The starting design is a 113-residue nanobody that sits against a largely helical surface of a DUF3791 domain-containing protein from Bacteroidales. All structures and outcomes described here are computed, with binding estimated from a model's assessment of the interface and never measured.

The target sequence is: MPVTEEELKTIFASSCIESAARAIGCPASEMYLRMKRINLIENYIWEFYDVLHTQSRVYVTEDILKTLDIWEKKAGINH

The starting nanobody is: QVQLQESGGGLVQPGGSLRLSCAASGTDLSLGLLGWYRQAPGKERELVASIFSSGSAGYAESVEGRFTISRDNVKNTLYLQMNSLKPEDTAMYYCRDFATLSWGQGTQVTVSS

Co-folded model of the target and the binder:
């Protein structure tokens, strides 16, 4: 049966969290909480699924990590 | 303050060409995903072209082969080269910096004979 767009976005977001965590050497659960706190999952990864999912894992991961840093700084969160 | 300013729009005949520019201040365009959107009267904004910091670009099917997105990191400027323009390309064109969720004010492109 066909996979819904919501299911595709969920799978993609999960893979993005894991790739970002691996890239900086932290547990995926820690990366999830960092992204959740500033709503990066829904407001960036989910919102721009159509653009992001077509690109290589390496470049998407780099973009997401840069965006995470920018949004954390705007929110006054330092790590 | 992030400011994005589009330019280069105008009136052009079908088959013509235009080059749009988006100059930025308050943000470094070299660092992230950028895009060009367009909005025709009565329609929602649609993504036309995107470019990653790697230089990898994507295009809407309706413009692929005719439009080219590019970035000049020294000038902190995003470009859209539009060739073989058609009446259906008539729209307000906006640049976007994805990481800051910023938009420019737009530049009008009108294609008619």
């Amino acid at each position: 049966m066909p996979v819904t767009e919501e299911e595709l976005k969920t799978i993609f977001a999960s893979s993005c969290i894991e790739s970002a965590a691996r890239a900086i050497g932290c547990p995926a659960s820690e990366m999830y909480l960092r992204m959740k706190r500033i709503n990066l999952i829904e407001n960036y990864i989910w919102e721009f699924y159509d653009v992001l999912h077509t690109q290589s894992r390496v470049y998407v991961t780099e973009d997401i990590l840069k965006t995470l840093d920018i949004w954390e700084k705007k929110a006054g969160i330092n790590h | 303050q992030v400011q994005l300013q589009e330019s280069g729009g105008g009136l052009v005949q079908p088959g013509g060409s235009l080059r749009l520019s988006c100059a930025a201040s308050g943000t470094d365009l070299s660092l992230g995903l950028l895009g060009w959107y367009r909005q025709a009267p009565g329609k929602e904004r649609e993504l036309v072209a995107s470019i990653f910091s790697s230089g990898s670009a994507g295009y809407a099917e309706s413009v692929e082969g005719r439009f080219t997105i590019s970035r000049d990191n020294v000038k902190n400027t995003l470009y859209l080269q539009m060739n073989s323009l058609k009446p259906e390309d008539t729209a307000m064109y906006y640049c976007r910096d994805f990481a800051t969720l910023s938009w420019g004010q737009g530049t009008q492109v009108t294609v008619s004979s």

Residues are numbered sequentially along each chain, not by an antibody scheme, and mutations always refer to the binder. In CDR1, the backbones of L31 and L33 hydrogen-bond to target K66 and D63, respectively, while L33 and framework L47 rest on target V51. CDR2 lays F52 across target L52, Q55, Y59, V60 and D63, with S54 against target Y59 and S56 hydrogen-bonded to target Q55. In CDR3, R96, F98 and L101 gather around target F48, while L101 and the backbone of A99 engage target W71. Each design is made from, and compared with, the best so far, called the incumbent.

The first design combines F52→Y, at the broad CDR2 contact, with F98→G, which removes the ring lying on target F48. Predicted binding is far weaker, and no reliable pose emerges. The added hydroxyl may be hard to bury, or glycine may leave CDR3 too flexible, but the two effects cannot be separated.

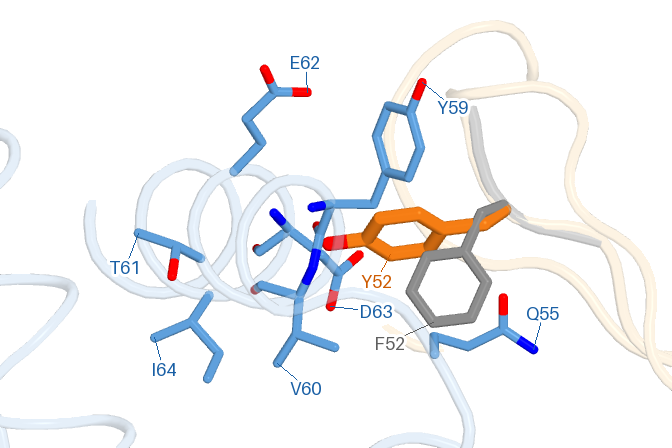
F52→Y is overlaid on the earlier pose near target Q55, Y59, V60 and D63, with the old side chain gray, the new one orange and target residues blue. Dashes in these pictures mark polar contacts in a single prediction; a bond that most other predictions lack is treated as absent in the text.

The next design pairs L31→S with F98→V, replacing a leucine whose backbone bonds to target K66 and the phenylalanine on target F48. Predicted binding is stronger, and this design becomes the incumbent. The pose shifts: S31 hydrogen-bonds to target K66, while V98 meets target Y44 and F48 and makes a backbone hydrogen bond to W71. Binder L33 leaves target V51 and D63 for Y44 and F48, binder L47 reaches F48 too, and binder S54 comes off target Y59. A compact valine may let the nanobody settle against these aromatic rings, although the serine could also contribute.

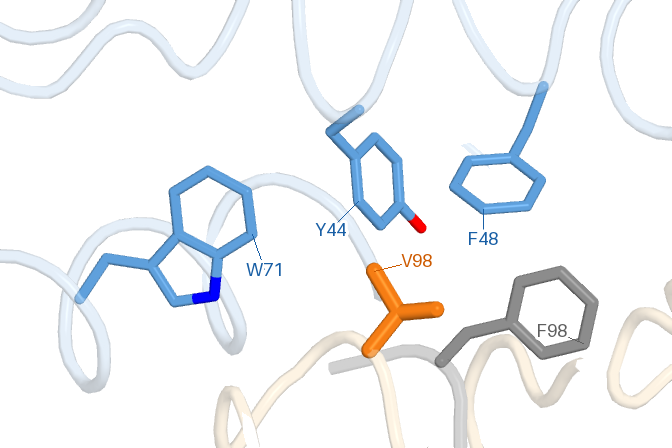
F98→V is shown with target Y44, F48 and W71.

S54→F and G58→Y place aromatic rings in CDR2, where the serine hydrogen-bonds to target Q55 and the glycine only grazes target V51. Together they are predicted to impair binding severely. No dependable pose is found, so crowding and loss of the serine's hydrogen bond remain only possible explanations.

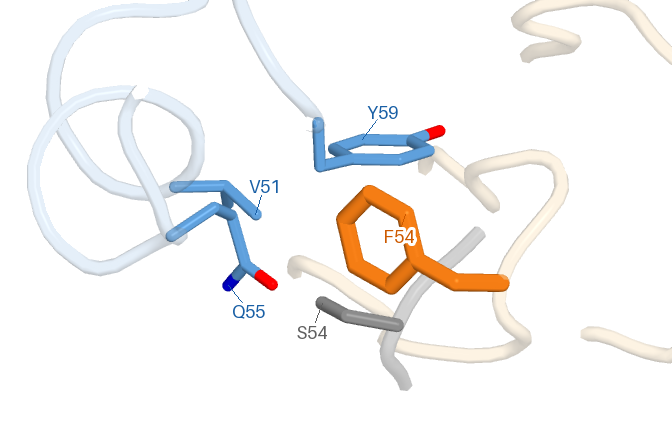
S54→F is shown with target V51, Q55 and Y59.

S54→N exchanges the same partner of target Q55 for a larger polar residue. Predicted binding is weaker. Asparagine keeps the bond and touches target Y59, to which binder S53 now hydrogen-bonds, and binder S31 switches to its backbone to bond with target K66. However, binder S56 loses its packing on target Q55 and a hydrogen bond to the backbone of V51. The cost may lie in this rearrangement more than in asparagine itself.

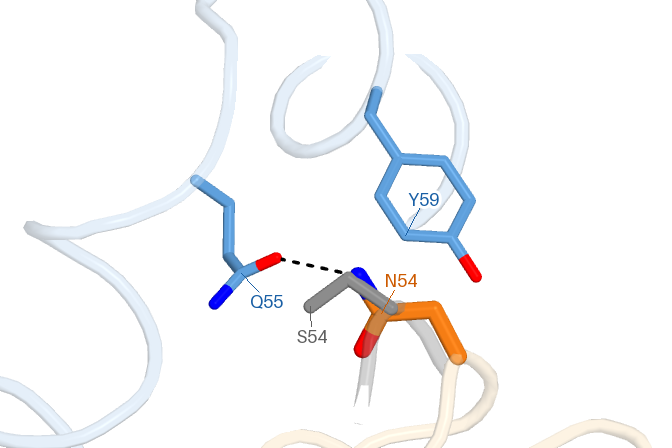
S54→N is shown with target Q55 and Y59.

In CDR3, A99→L enlarges a residue that engages target W71 through a backbone hydrogen bond. The mutation is predicted to improve binding greatly and joins the incumbent. Leucine preserves that bond and adds packing against target K66, T67 and I70, probably covering nonpolar helix surface that alanine cannot reach. Binder L47 also gains target E47. Binder S31 and S56 change just as they do with S54→N, so those changes alone are a poor guide to the outcome.

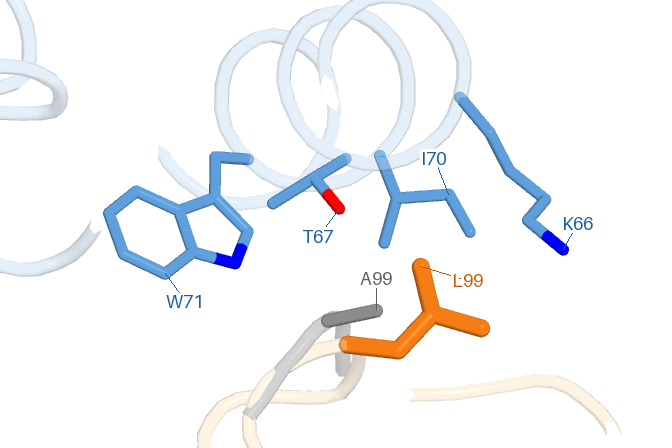
A99→L is shown with target K66, T67, I70 and W71.

S56→Y and V98→W then replace a serine bonded to target Q55 and the valine that engages target Y44, F48 and W71. Predicted binding falls sharply, leaving no trustworthy pose. Tryptophan plausibly overfills the space among the target's rings, but the tyrosine may be harmful as well.

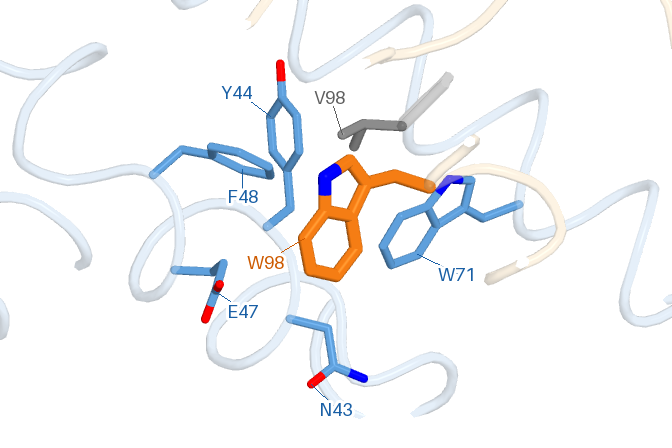
V98→W is shown with target N43, Y44, E47, F48 and W71.

Another design joins L33→W, where leucine rests on target Y44 and F48, to R96→S, where arginine just brushes target N43. Here predicted binding is much weaker, and the binder cannot be placed with confidence. Crowding by tryptophan is a reasonable suspicion, though neither mutation is tested alone.

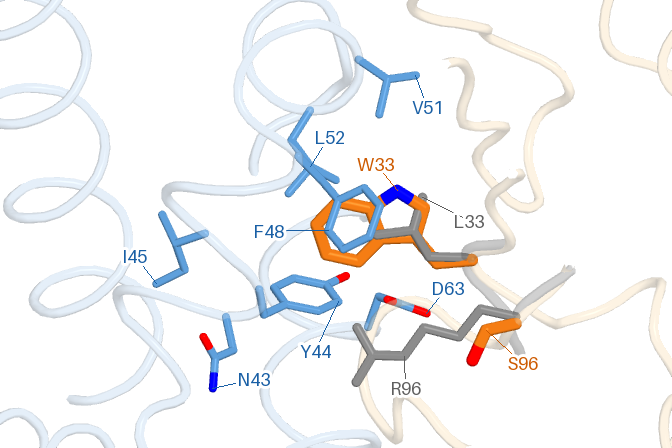
L33→W and R96→S are overlaid on the earlier pose near target N43, Y44, F48 and L52.

F52→A strips away the CDR2 ring that spans target L52, Q55, Y59, V60 and D63. Predicted binding is stronger, and the alanine is carried forward. It scarcely reaches target V51 and Y59, but binder L33 now packs against target L52, and binder S53 hydrogen-bonds to target Y59 through both backbone and side chain. The ring, despite its extensive contacts, may have been keeping its neighbours from their partners.

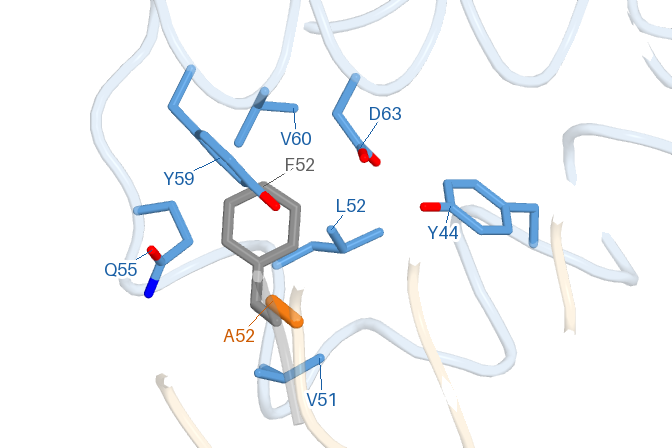
F52→A is shown with target V51, L52, Q55, Y59, V60 and D63.

R96→L removes the charge from a CDR3 residue now in marginal contact with target F48. The change is predicted to impair binding. Leucine is just as peripheral, and the contacts do not explain the loss.

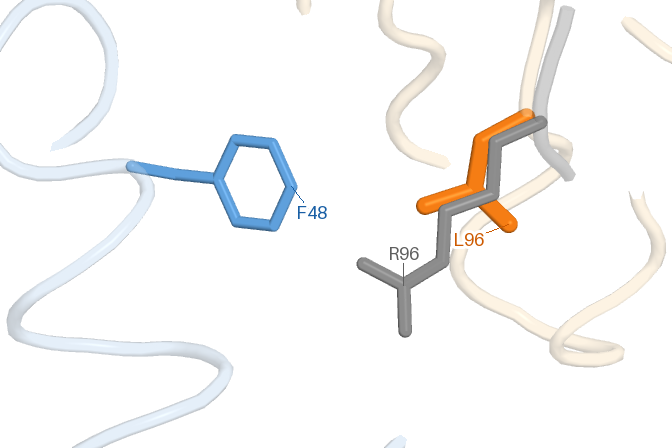
R96→L is shown with target F48.

V98→I adds one carbon to the valine lying against target Y44 and F48 and bonded through its backbone to W71. The result is weaker predicted binding. Isoleucine retains all these contacts, so they offer no direct explanation, although a space with little room beyond valine would fit the result.

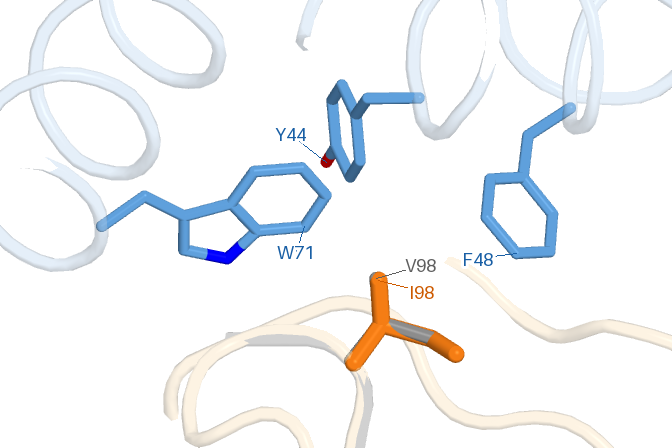
V98→I is shown with target Y44, F48 and W71.

S53→I and Y59→F each remove a hydroxyl from CDR2. The serine hydrogen-bonds to target Y59, whereas the binder's own Y59 lies at the fringe, near target D50. The pair is predicted to impair binding heavily. I53 rests on the target tyrosine without either hydrogen bond, and F59 stays peripheral, which points tentatively to position 53.

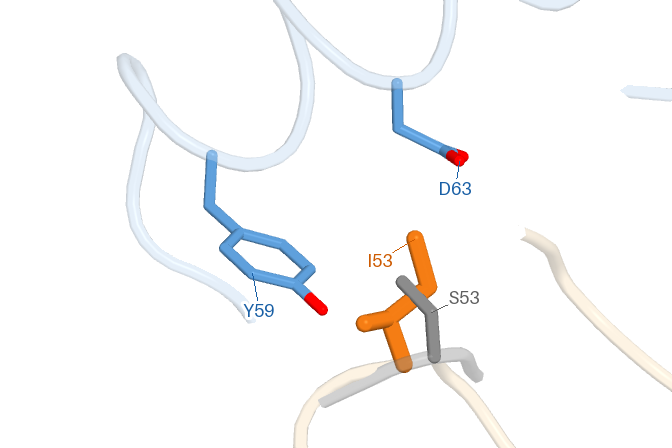
S53→I is shown with target Y59 and D63.

Made alone, Y59→F tests the binder tyrosine that skims target D50. Predicted binding is essentially unchanged, and the incumbent stays. Phenylalanine makes the same faint contact, suggesting that this hydroxyl is dispensable and that S53→I caused the preceding loss.

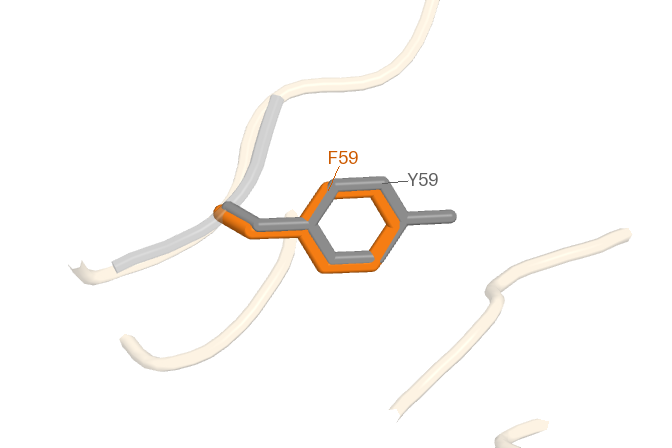
Y59→F is shown with no target residue close enough to be drawn.

S54→N is tried again, now with L99 and A52 in place and the serine both bonded to target Q55 and resting on target Y59. Predicted binding holds about level, and serine is retained. Asparagine reproduces both interactions, so its earlier penalty appears to depend on the surrounding design.

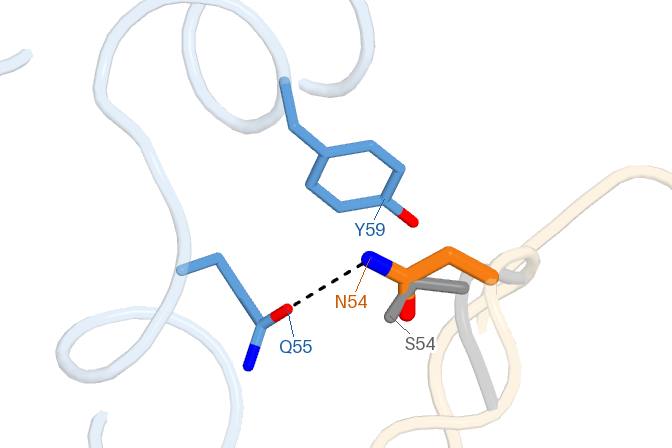
S54→N is shown in this newer background with target Q55 and Y59.

S53→V replaces the serine hydrogen-bonded to target Y59 with a small branched, nonpolar residue. Predicted binding is far weaker. Like isoleucine, valine touches the tyrosine but makes neither hydrogen bond, and binder S54 also loses its packing there. Both substitutions suggest that nonpolar contact cannot replace the serine's polar pairing.

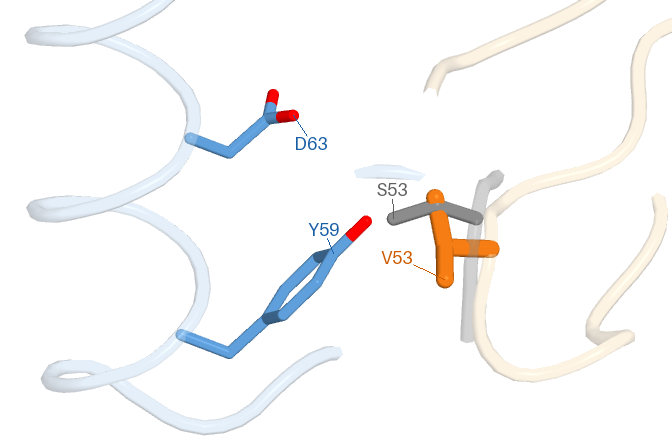
S53→V is shown with target Y59 and D63.

S56→Y is next combined with L99→F, altering the serine bonded to target Q55 and the leucine that engages target K66, T67, I70 and W71. A large drop in predicted binding follows. Y56 trades its hydrogen bond for packing on target V51 and T54, while F99 keeps target T67 and I70 but loses K66 and the backbone bond to W71. Binder S31 and S54 also give up target K66 and Y59, respectively. Either ring could be responsible, since each forfeits a hydrogen bond.

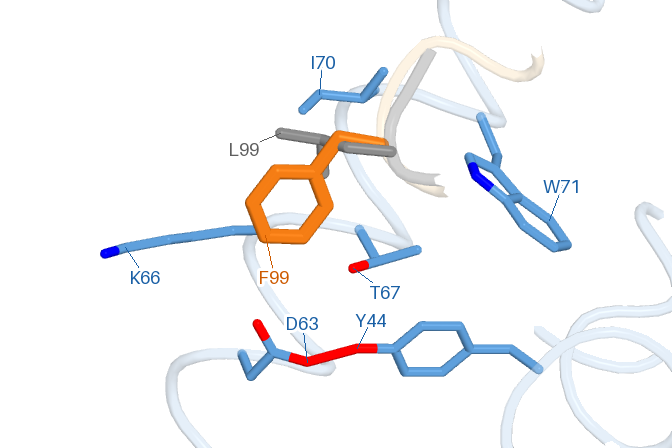
L99→F is shown with target K66, T67, I70 and W71.

L101→Y puts an aromatic residue where the CDR3 leucine lies against target W71 and K74. This is predicted to impair binding substantially. Tyrosine keeps both partners and binder L33 even gains target V51, so the contacts leave the result unexplained. The larger, more polar ring may simply fit less well.

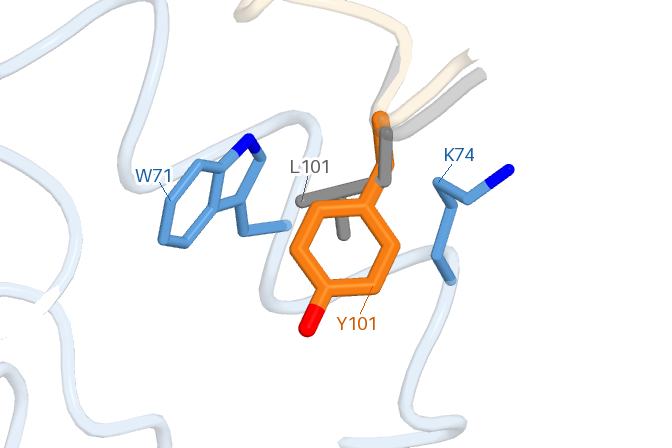
L101→Y is shown with target W71 and K74.

A52→F and V98→F restore the original phenylalanines, replacing an alanine that grazes target V51 and Y59 and the valine beside target Y44, F48 and W71. Predicted binding is far weaker, with no credible pose. The starting design accommodates both rings, so they may be incompatible with the arrangement adopted since the mutations at 31 and 99.

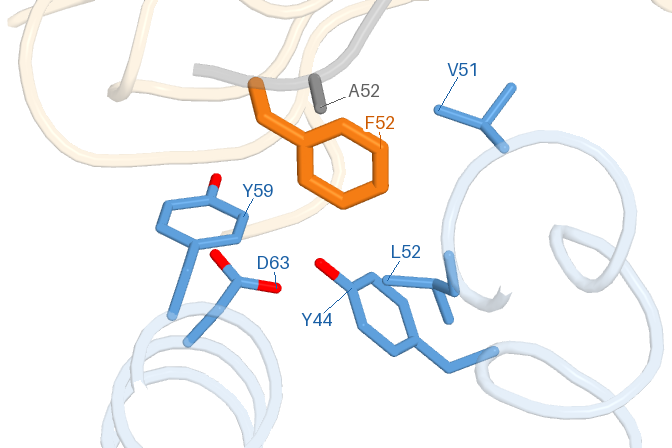
A52→F is shown with target Y44, V51, L52, Y59 and D63.

S50→T and A57→L enlarge CDR2 residues that respectively rest on target F48 and brush target V51. Predicted binding shows little change, and neither is adopted. T50 adds target V51, L57 remains marginal, and binder S54 gains a backbone hydrogen bond to target Y59. These positions seem tolerant, unless the two effects cancel.

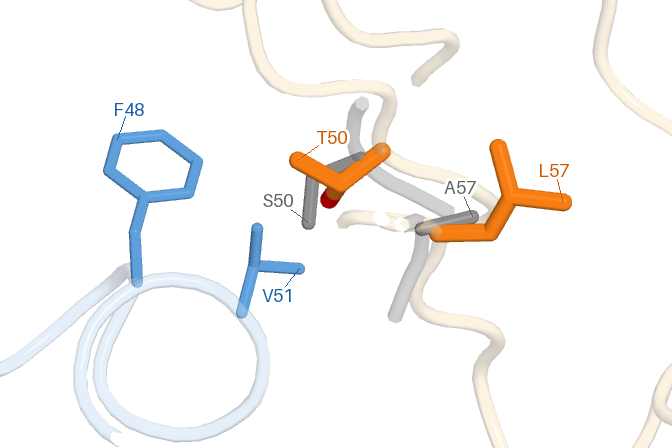
S50→T and A57→L are shown with target F48 and V51.

Y59→L accompanies L101→Y in a design that alters the binder's fringe contact with target D50 and its packing against target W71 and K74. Once more, predicted binding is much weaker. Both new residues keep the old partners. Because L101→Y alone produces a large loss, it is sufficient to account for this one, and the effect of L59 remains unknown.

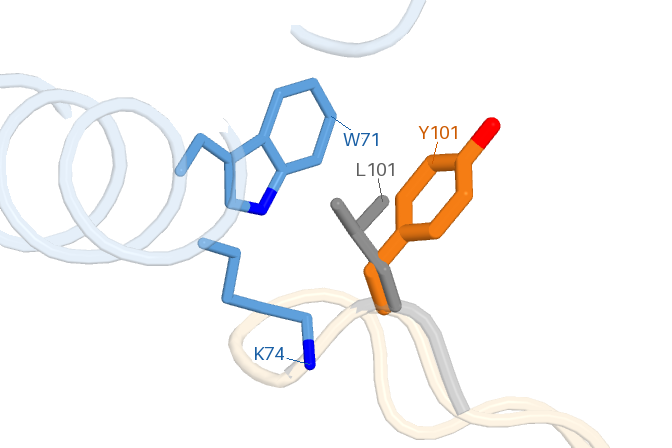
L101→Y, here made alongside Y59→L, is shown with target W71 and K74.

The best design overall carries L31→S, F52→A, F98→V and A99→L. Its modelled interface is confident, and its predicted binding is far stronger than that of the start.

Its sequence is: QVQLQESGGGLVQPGGSLRLSCAASGTDLSSGLLGWYRQAPGKERELVASIASSGSAGYAESVEGRFTISRDNVKNTLYLQMNSLKPEDTAMYYCRDVLTLSWGQGTQVTVSS

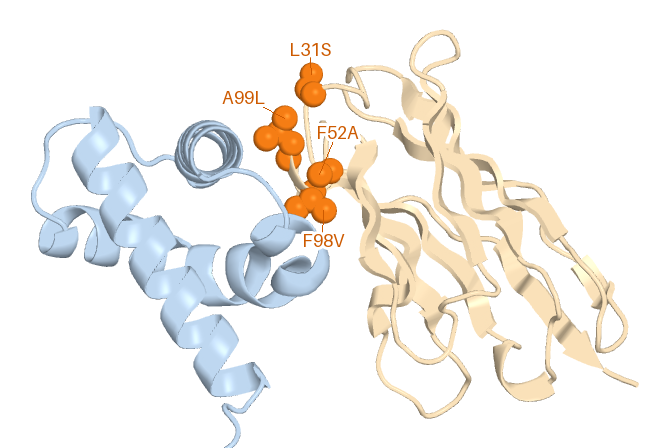
The final complex is shown with the target pale blue, the binder pale orange and the side chains that differ from the start as orange spheres.

Against this target, the predictions favor aliphatic side chains of carefully matched size on the helical surface. Binder V98 and L33 cover target Y44 and F48, supported on F48 by binder L47 and S50. Leucine at 99 gives the largest single gain by reaching target K66, T67 and I70, and leucine at 101 suits target W71 and K74. Alanine is preferred to phenylalanine at 52, apparently because it leaves room for its neighbours.

Around this core, the predictions favor small polar residues, above all serine at 53 for target Y59, with serine or asparagine at 54 and serine at 56 for target Q55. The modelled interface also uses backbone hydrogen bonds from binder 98 and 99 to target W71 and from 31 to K66, and a hydrogen bond from framework Y37 to target E47. Arginine at 96 is preferred to leucine despite its slight contact. The changes to avoid are branched nonpolar residues at 53, enlargement of 98 even to isoleucine, and tyrosine at 101. Added aromatic bulk elsewhere also accompanies weaker predicted binding, although that evidence comes from paired mutations.